# Mutating a minibinder against ThiS

The target was the thiamine biosynthesis protein ThiS from Synechococcaceae.

Target sequence: MSTPVTIQVNGQAVAVSPGQMLTTCLERLGYDLRLVALEFNGAILHRQHWRHTRIREGDVLEVVTIVGGGHLP

Starting binder sequence: NPLEEGLSPRNLRRTQIAKRLLRGLHHFPKERAGRKRHLAALRKAARDMKEVIAAAPPKNKPYLKRILSHLRAAIYLVEEIIAAQ

Nothing was measured in a lab: every structure and every effect described here was a computational prediction.

Trial 1. H70Q, in binder helix 3, was predicted to stabilize the complex. The histidine had hydrogen-bonded to target N10 and E62 while resting against E62 and V64. Glutamine gave up the bond to N10 but kept the rest. A flexible amide may have suited this boundary between polar and nonpolar surface better than a ring, although the contacts alone did not explain the gain. This variant became the parent sequence.

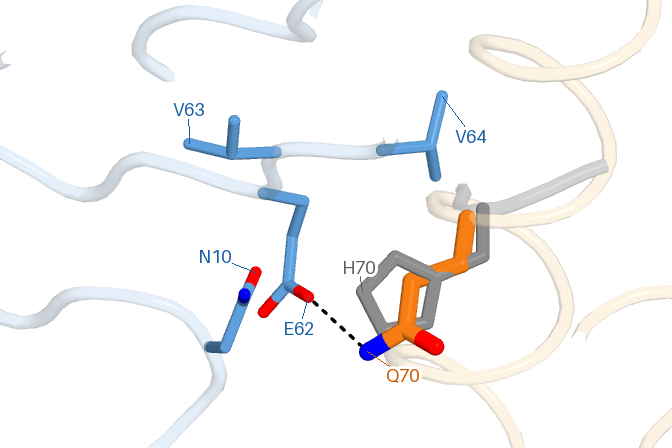
H70Q with target N10, E62, V63 and V64, showing the old side chain in gray, the new one in orange and target residues in blue. Dashes in these pictures mark polar contacts in a single prediction; a bond that most other predictions lack is treated as absent in the text.

Trial 2. L77V, further along helix 3, was expected to reduce affinity sharply. Leucine had spanned a largely hydrophobic patch made of target L35, V36, A37, V64, T65 and I66, of which valine reached only A37 and I66. The salt bridge from binder R72 to target E39 also disappeared. Valine branches right next to the backbone, so its shape may have mattered as well as its shorter reach.

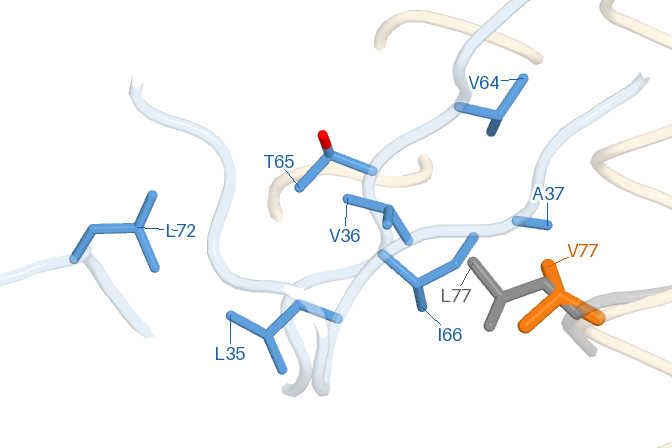
L77V beside target L35, V36, A37, V64, T65 and I66.

Trial 3. Placing an aromatic ring at the same position, L77F, was predicted to destabilize the complex. Phenylalanine kept target L35, V36, A37 and I66 and added L72, but lost the strand residues V64 and T65. The flat ring apparently fitted the patch differently, and being hydrophobic was not enough to make it a good substitute.

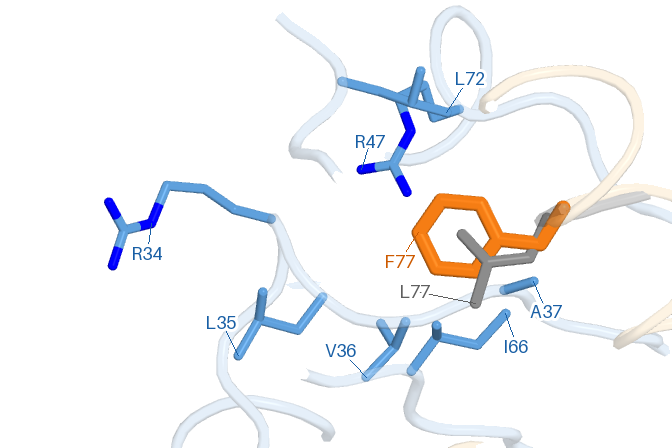
L77F among target L35, V36, A37, I66 and L72.

Trial 4. The helix 3 mutation R72Q was predicted to destabilize the complex strongly. Arginine had formed a salt bridge with target E39 and a hydrogen bond to the backbone of target G42. Glutamine, shorter and neutral, only grazed target E39 and I44, and binder Q70 and A73 lost some packing too. This suggested that arginine's charge and reach helped seat this stretch of helix.

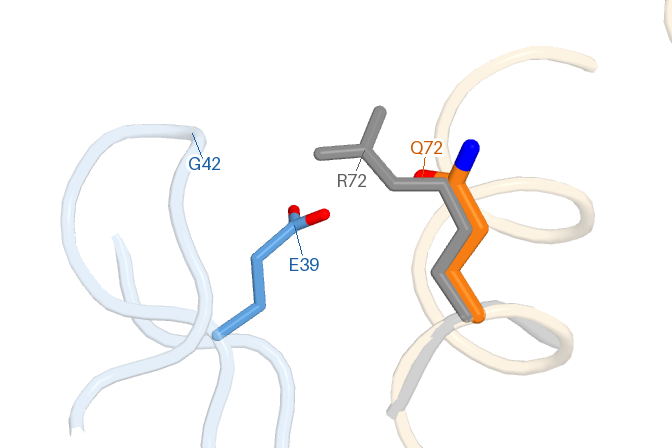
R72Q with target E39 and G42.

Trial 5. A large reduction in affinity was expected from S69R, also in helix 3. Serine had hydrogen-bonded to target E39 and lain against target E62. Arginine might look like a natural partner for these glutamates, but the variant could not be placed reliably on the target, leaving no new contacts to interpret. One possibility was that the site had room only for a small side chain.

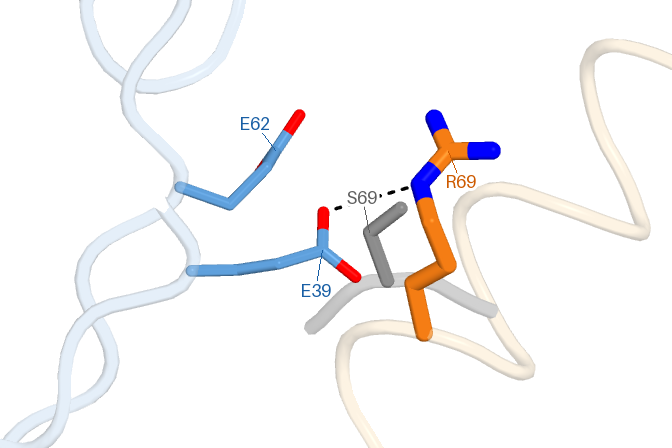
S69R with target E39 and E62.

Trial 6. A73V, in helix 3, was expected to enhance affinity. Alanine had touched target L38 and V64, and valine kept these while extending to A37, E39 and I44. Binder Q70 and L77 each gave up some packing, whereas binder R66 gained packing against target N10. The added methyl groups probably filled spare space over the target's strands. The parent sequence now carried H70Q and A73V.

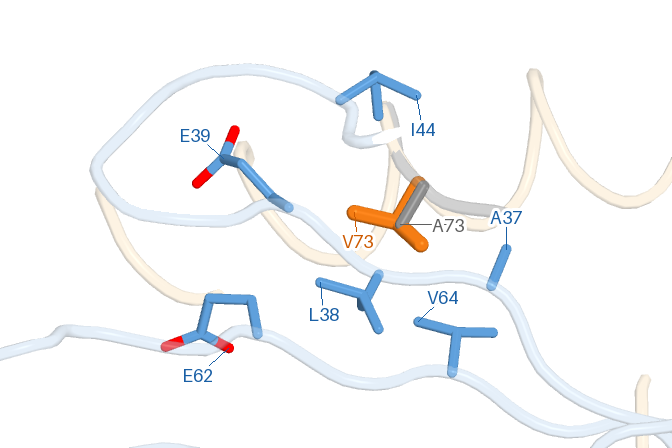
A73V among target A37, L38, E39, I44, E62 and V64.

Trial 7. F28P, in the binder loop after helix 1, was predicted to destabilize the complex. Phenylalanine had leaned on target G69, and its backbone had hydrogen-bonded to that of target V67. Proline touched target I66 and V67, but the bond was gone. Proline has no amide hydrogen to donate and restricts the backbone, either of which could have spoiled the pairing with the target's loop.

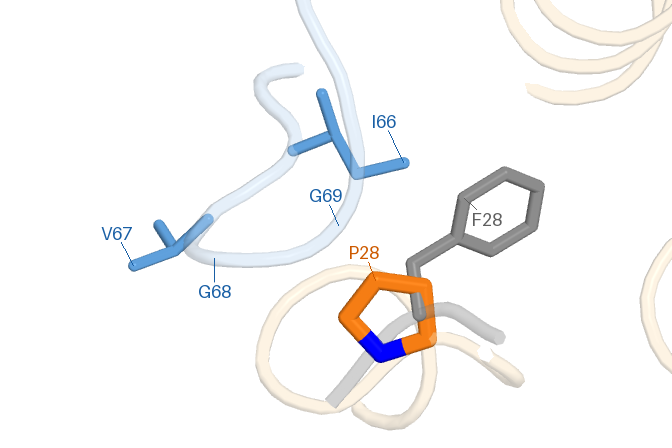
F28P alongside target I66, V67, G68 and G69.

Trial 8. In helix 1, H26V was expected to reduce affinity. Histidine and valine both lay against target V67, so the direct contact explained little. Elsewhere, binder F28 lost its backbone hydrogen bond to V67, and binder L77 and E80 lost packing against target V36 and L72, respectively. Valine, a relatively poor helix former, may have shifted the end of the helix and the adjoining loop.

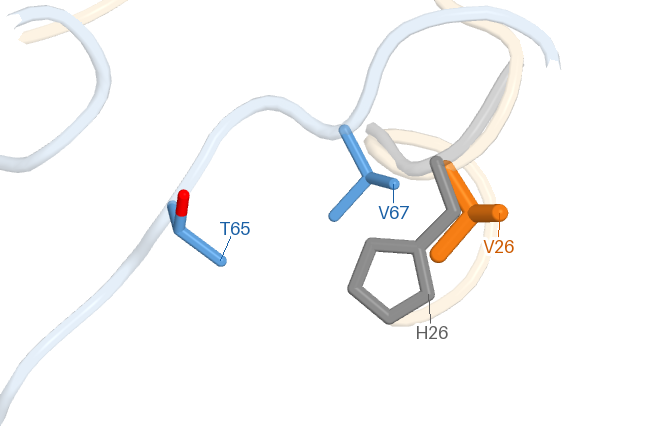
H26V with target T65 and V67.

Trial 9. L25K, at the neighboring helix 1 position, was predicted to destabilize the complex severely. Leucine had sat against target I66 and made a backbone hydrogen bond with target V67. Lysine did neither and merely brushed target G69 and G70, while binder F28 lost its own bond to V67. A charge was probably hard to accommodate beside the nonpolar I66, and the backbone pairing may have come apart as a result.

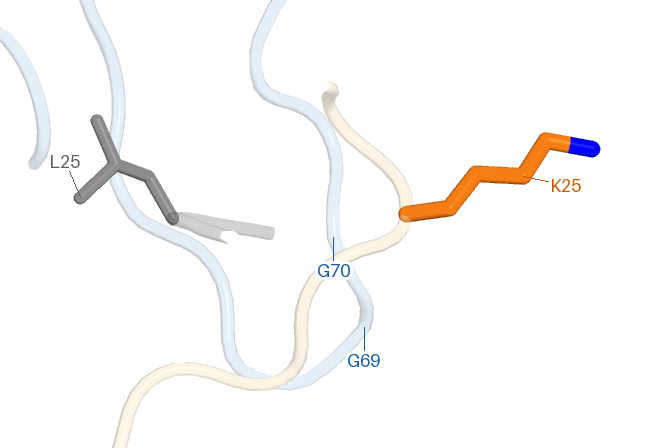
L25K near target G69 and G70, with the old binder laid onto the new pose.

Trial 10. R66K, in helix 3, was expected to reduce affinity greatly. Arginine had made a salt bridge with target E62, hydrogen-bonded to the backbone of target N10, and nestled against N10, G11 and E62. Lysine kept only faint contact with G11 and E62, and binder Q70 lost its hydrogen bond to E62. Positive charge alone seemed insufficient, perhaps because arginine's broad guanidinium group can bond in several directions at once.

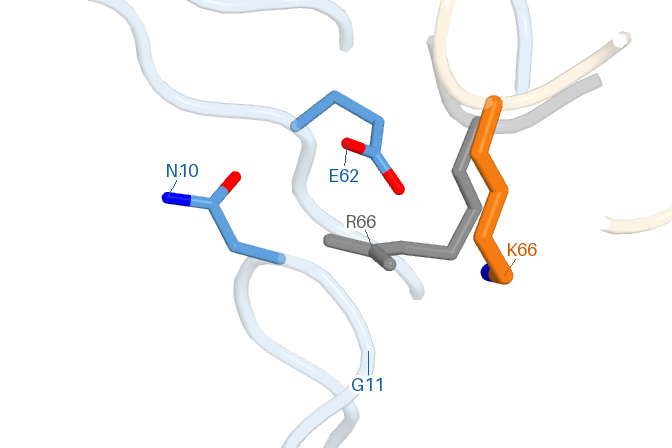
R66K with target N10, G11 and E62.

Trial 11. A74Y, in helix 3, was predicted to destabilize the complex by a wide margin. Alanine had scarcely reached target V64, and tyrosine made full contact with it. However, binder Q70 lost V64, binder L25 traded target I66 for V64, and binder F28 lost its backbone bond to target V67. The bulky ring seemed to win its contact by displacing more useful ones.

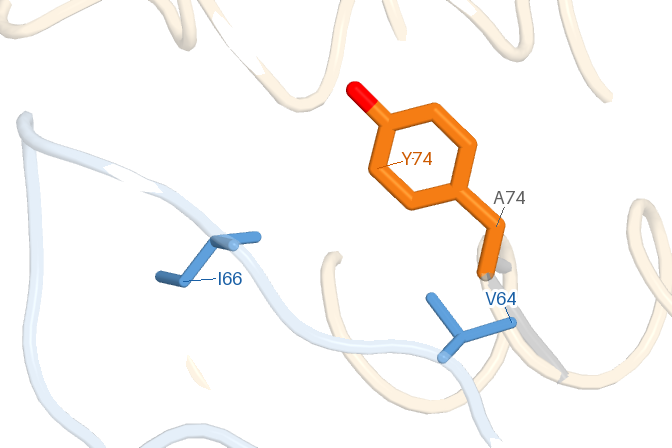
A74Y with target V64 and I66.

Trial 12. Lengthening the side chain at binder position 73 with V73M was expected to reduce affinity steeply. Methionine retained all of valine's partners and added target E62, and some new contacts formed elsewhere. Meanwhile binder S69 no longer rested on E62, nor binder R66 on target G11. Taken with the alanine result, this suggested a space of limited size, which valine filled and methionine overran. The parent sequence kept valine.

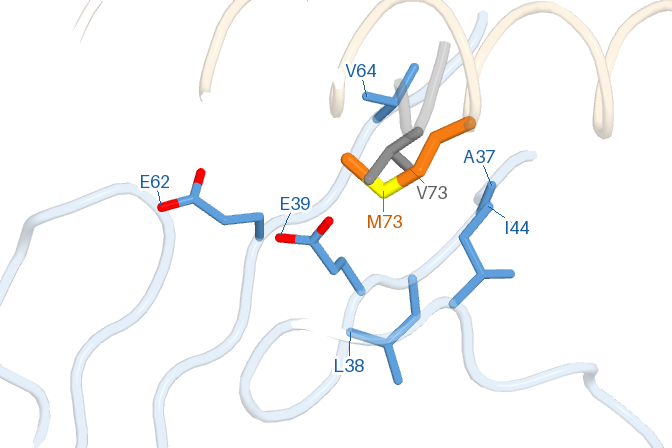
V73M among target A37, L38, E39, I44, E62 and V64.

Trial 13. R66N, in helix 3, was predicted to destabilize the complex strongly. No trustworthy binding geometry emerged, so the new contacts were unknown. Asparagine is short and uncharged, and presumably could not replace arginine's link between target E62 and the backbone of target N10.

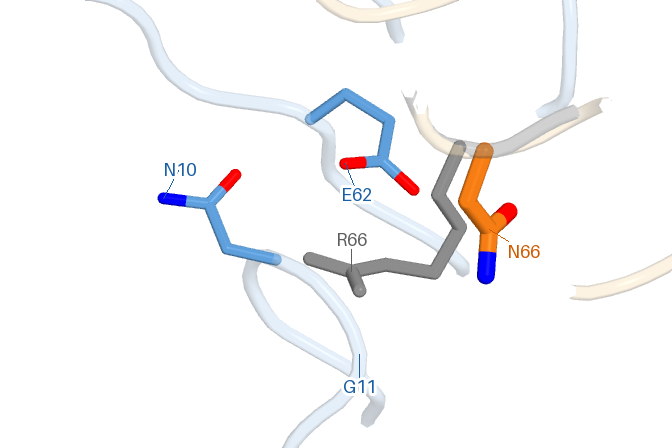
R66N with target N10, G11 and E62.

Trial 14. The helix 2 mutation R35L was expected to reduce affinity sharply. Arginine had hydrogen-bonded to the backbone of target G69, whereas leucine, whose side chain cannot form such bonds, found no lasting partner. Binder L25 and F28 also lost their backbone bonds to target V67. The arginine may therefore have held the target's glycine-rich tail in position for that pairing.

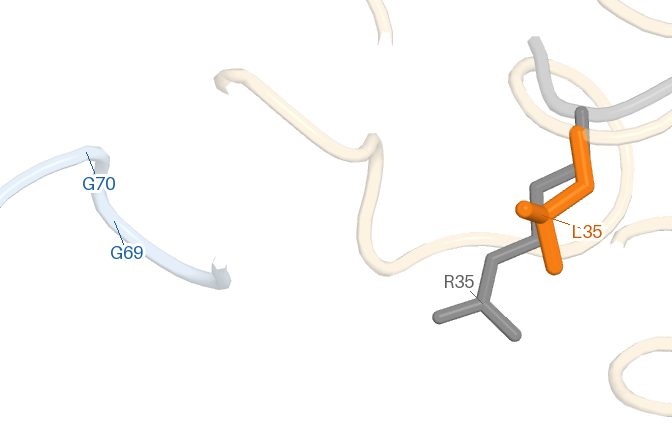
R35L with target G69 and G70.

Trial 15. L77A, in helix 3, was predicted to stabilize the complex. Leucine had covered target V36, A37, V64, T65 and I66, while alanine touched only target L72. Contacts with the target's tail shifted as well: binder F28 moved from G69 to I66 and G68, and binder R35 switched its hydrogen bond from the backbone of G69 to that of G68. Small, helix-friendly alanine may have let the tail settle in a way that branched valine had not, although valine was tested before A73V was present. L77A joined H70Q and A73V in the parent sequence.

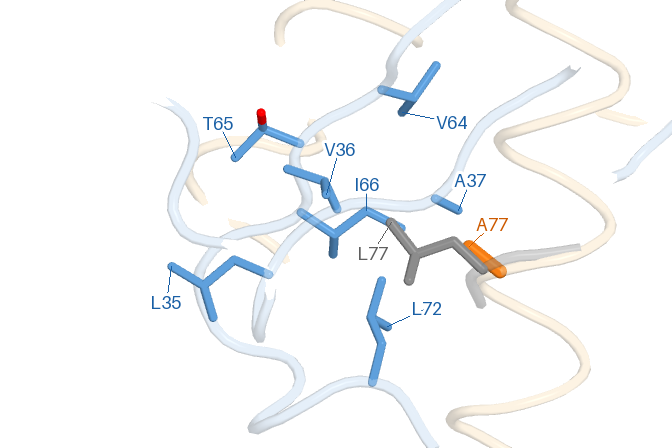
L77A beside target V36, A37, V64, T65, I66 and L72.

Trial 16. A77W, at the same position, was expected to reduce affinity. Tryptophan reached target L35, V36, A37 and I66 and hydrogen-bonded to the backbone of L35. In exchange, binder F28 and R35 lost their contacts with target G68, and binder Q70 lost target V64. As with phenylalanine, a large ring found plenty to touch, but probably disturbed the fit around it.

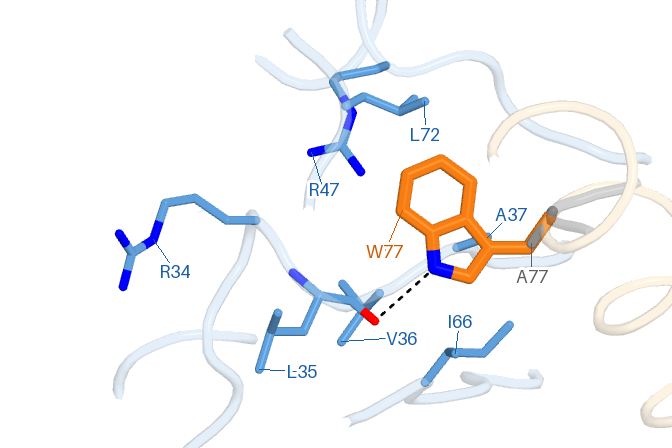
A77W among target L35, V36, A37, I66 and L72.

Trial 17. R66N, repeated on the parent sequence that now contained A77, was predicted to destabilize the complex, by a smaller margin than in trial 13. Asparagine lay against target E62 but made neither the salt bridge nor the bond to the backbone of target N10. Binder Q70 lost its hydrogen bond to E62, as it had with lysine, which suggested that arginine also helped organize its neighbor's contact.

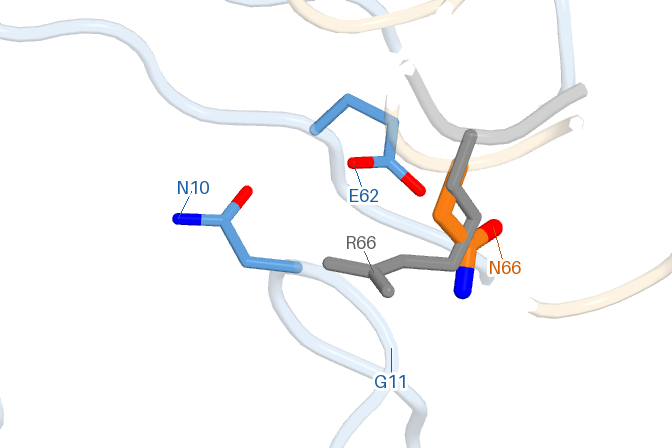
R66N in the A77 binder, with target N10, G11 and E62.

Trial 18. L25I, in helix 1, was expected to reduce affinity greatly. Isoleucine preserved both the packing against target I66 and the backbone bond to target V67, and it added contact with target V64. The contacts therefore did not account for the loss. Branching nearer the backbone might have strained the helix, but that was only a guess.

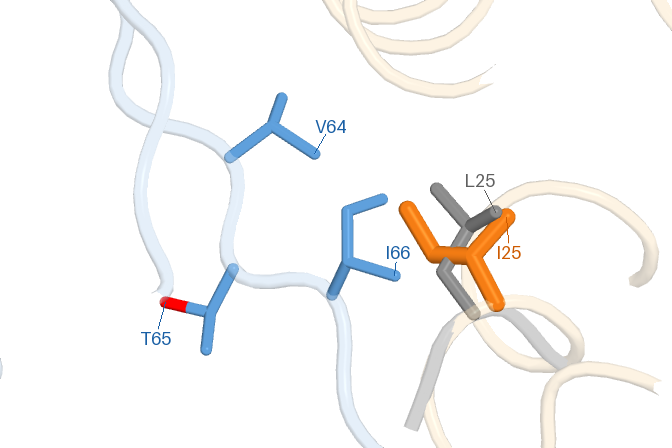
L25I with target V64, T65 and I66.

The best design overall came from trial 15 and carried H70Q, A73V and L77A. Together, these mutations were predicted to stabilize the complex greatly relative to the starting binder, and the interface was modelled with confidence.

Final binder sequence: NPLEEGLSPRNLRRTQIAKRLLRGLHHFPKERAGRKRHLAALRKAARDMKEVIAAAPPKNKPYLKRILSQLRVAIYAVEEIIAAQ

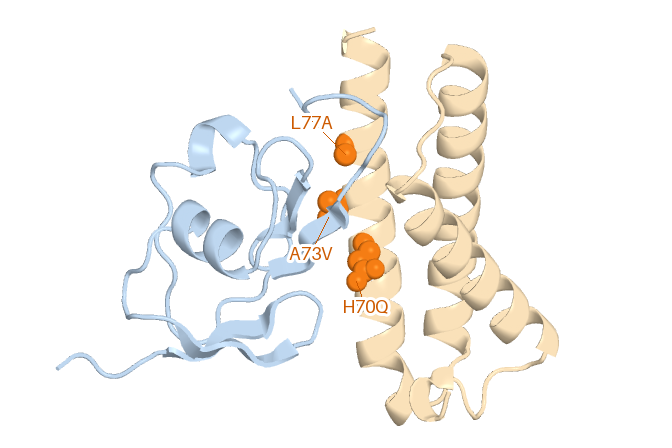
The final complex, with the target in pale blue, the binder in pale orange and the side chains changed by H70Q, A73V and L77A as orange spheres.

Against ThiS, the predictions favored a helix laid across the target's strands, with closely matched polar side chains around target E39 and E62. Binder position 66 did best with arginine, linking E62 to the backbone of target N10, and neither lysine nor asparagine replaced it. Binder S69 and R72 engaged E39, and glutamine was preferred to histidine at binder position 70, beside E62.

The nonpolar positions favored modest size. Valine at binder position 73 covered target A37, L38, I44 and V64 and outperformed both alanine and methionine, while alanine was the best residue tried at binder positions 74 and 77. Binder Y76, E80 and I81 completed this face in the model, but were never mutated.

The predictions also favored a grip on the target's tail. It consisted of backbone bonds from binder L25 and F28 to target V67, with the leucine against target I66, histidine retained at binder position 26, and binder R35 bonded to the tail's glycine backbone. They argued against proline at binder position 28, lysine or isoleucine at 25, valine at 26 or 77, arginine at 69, and aromatic rings at 74 or 77. Extra contacts from a larger side chain often came at the expense of neighboring ones, and even conservative swaps could carry a large predicted cost.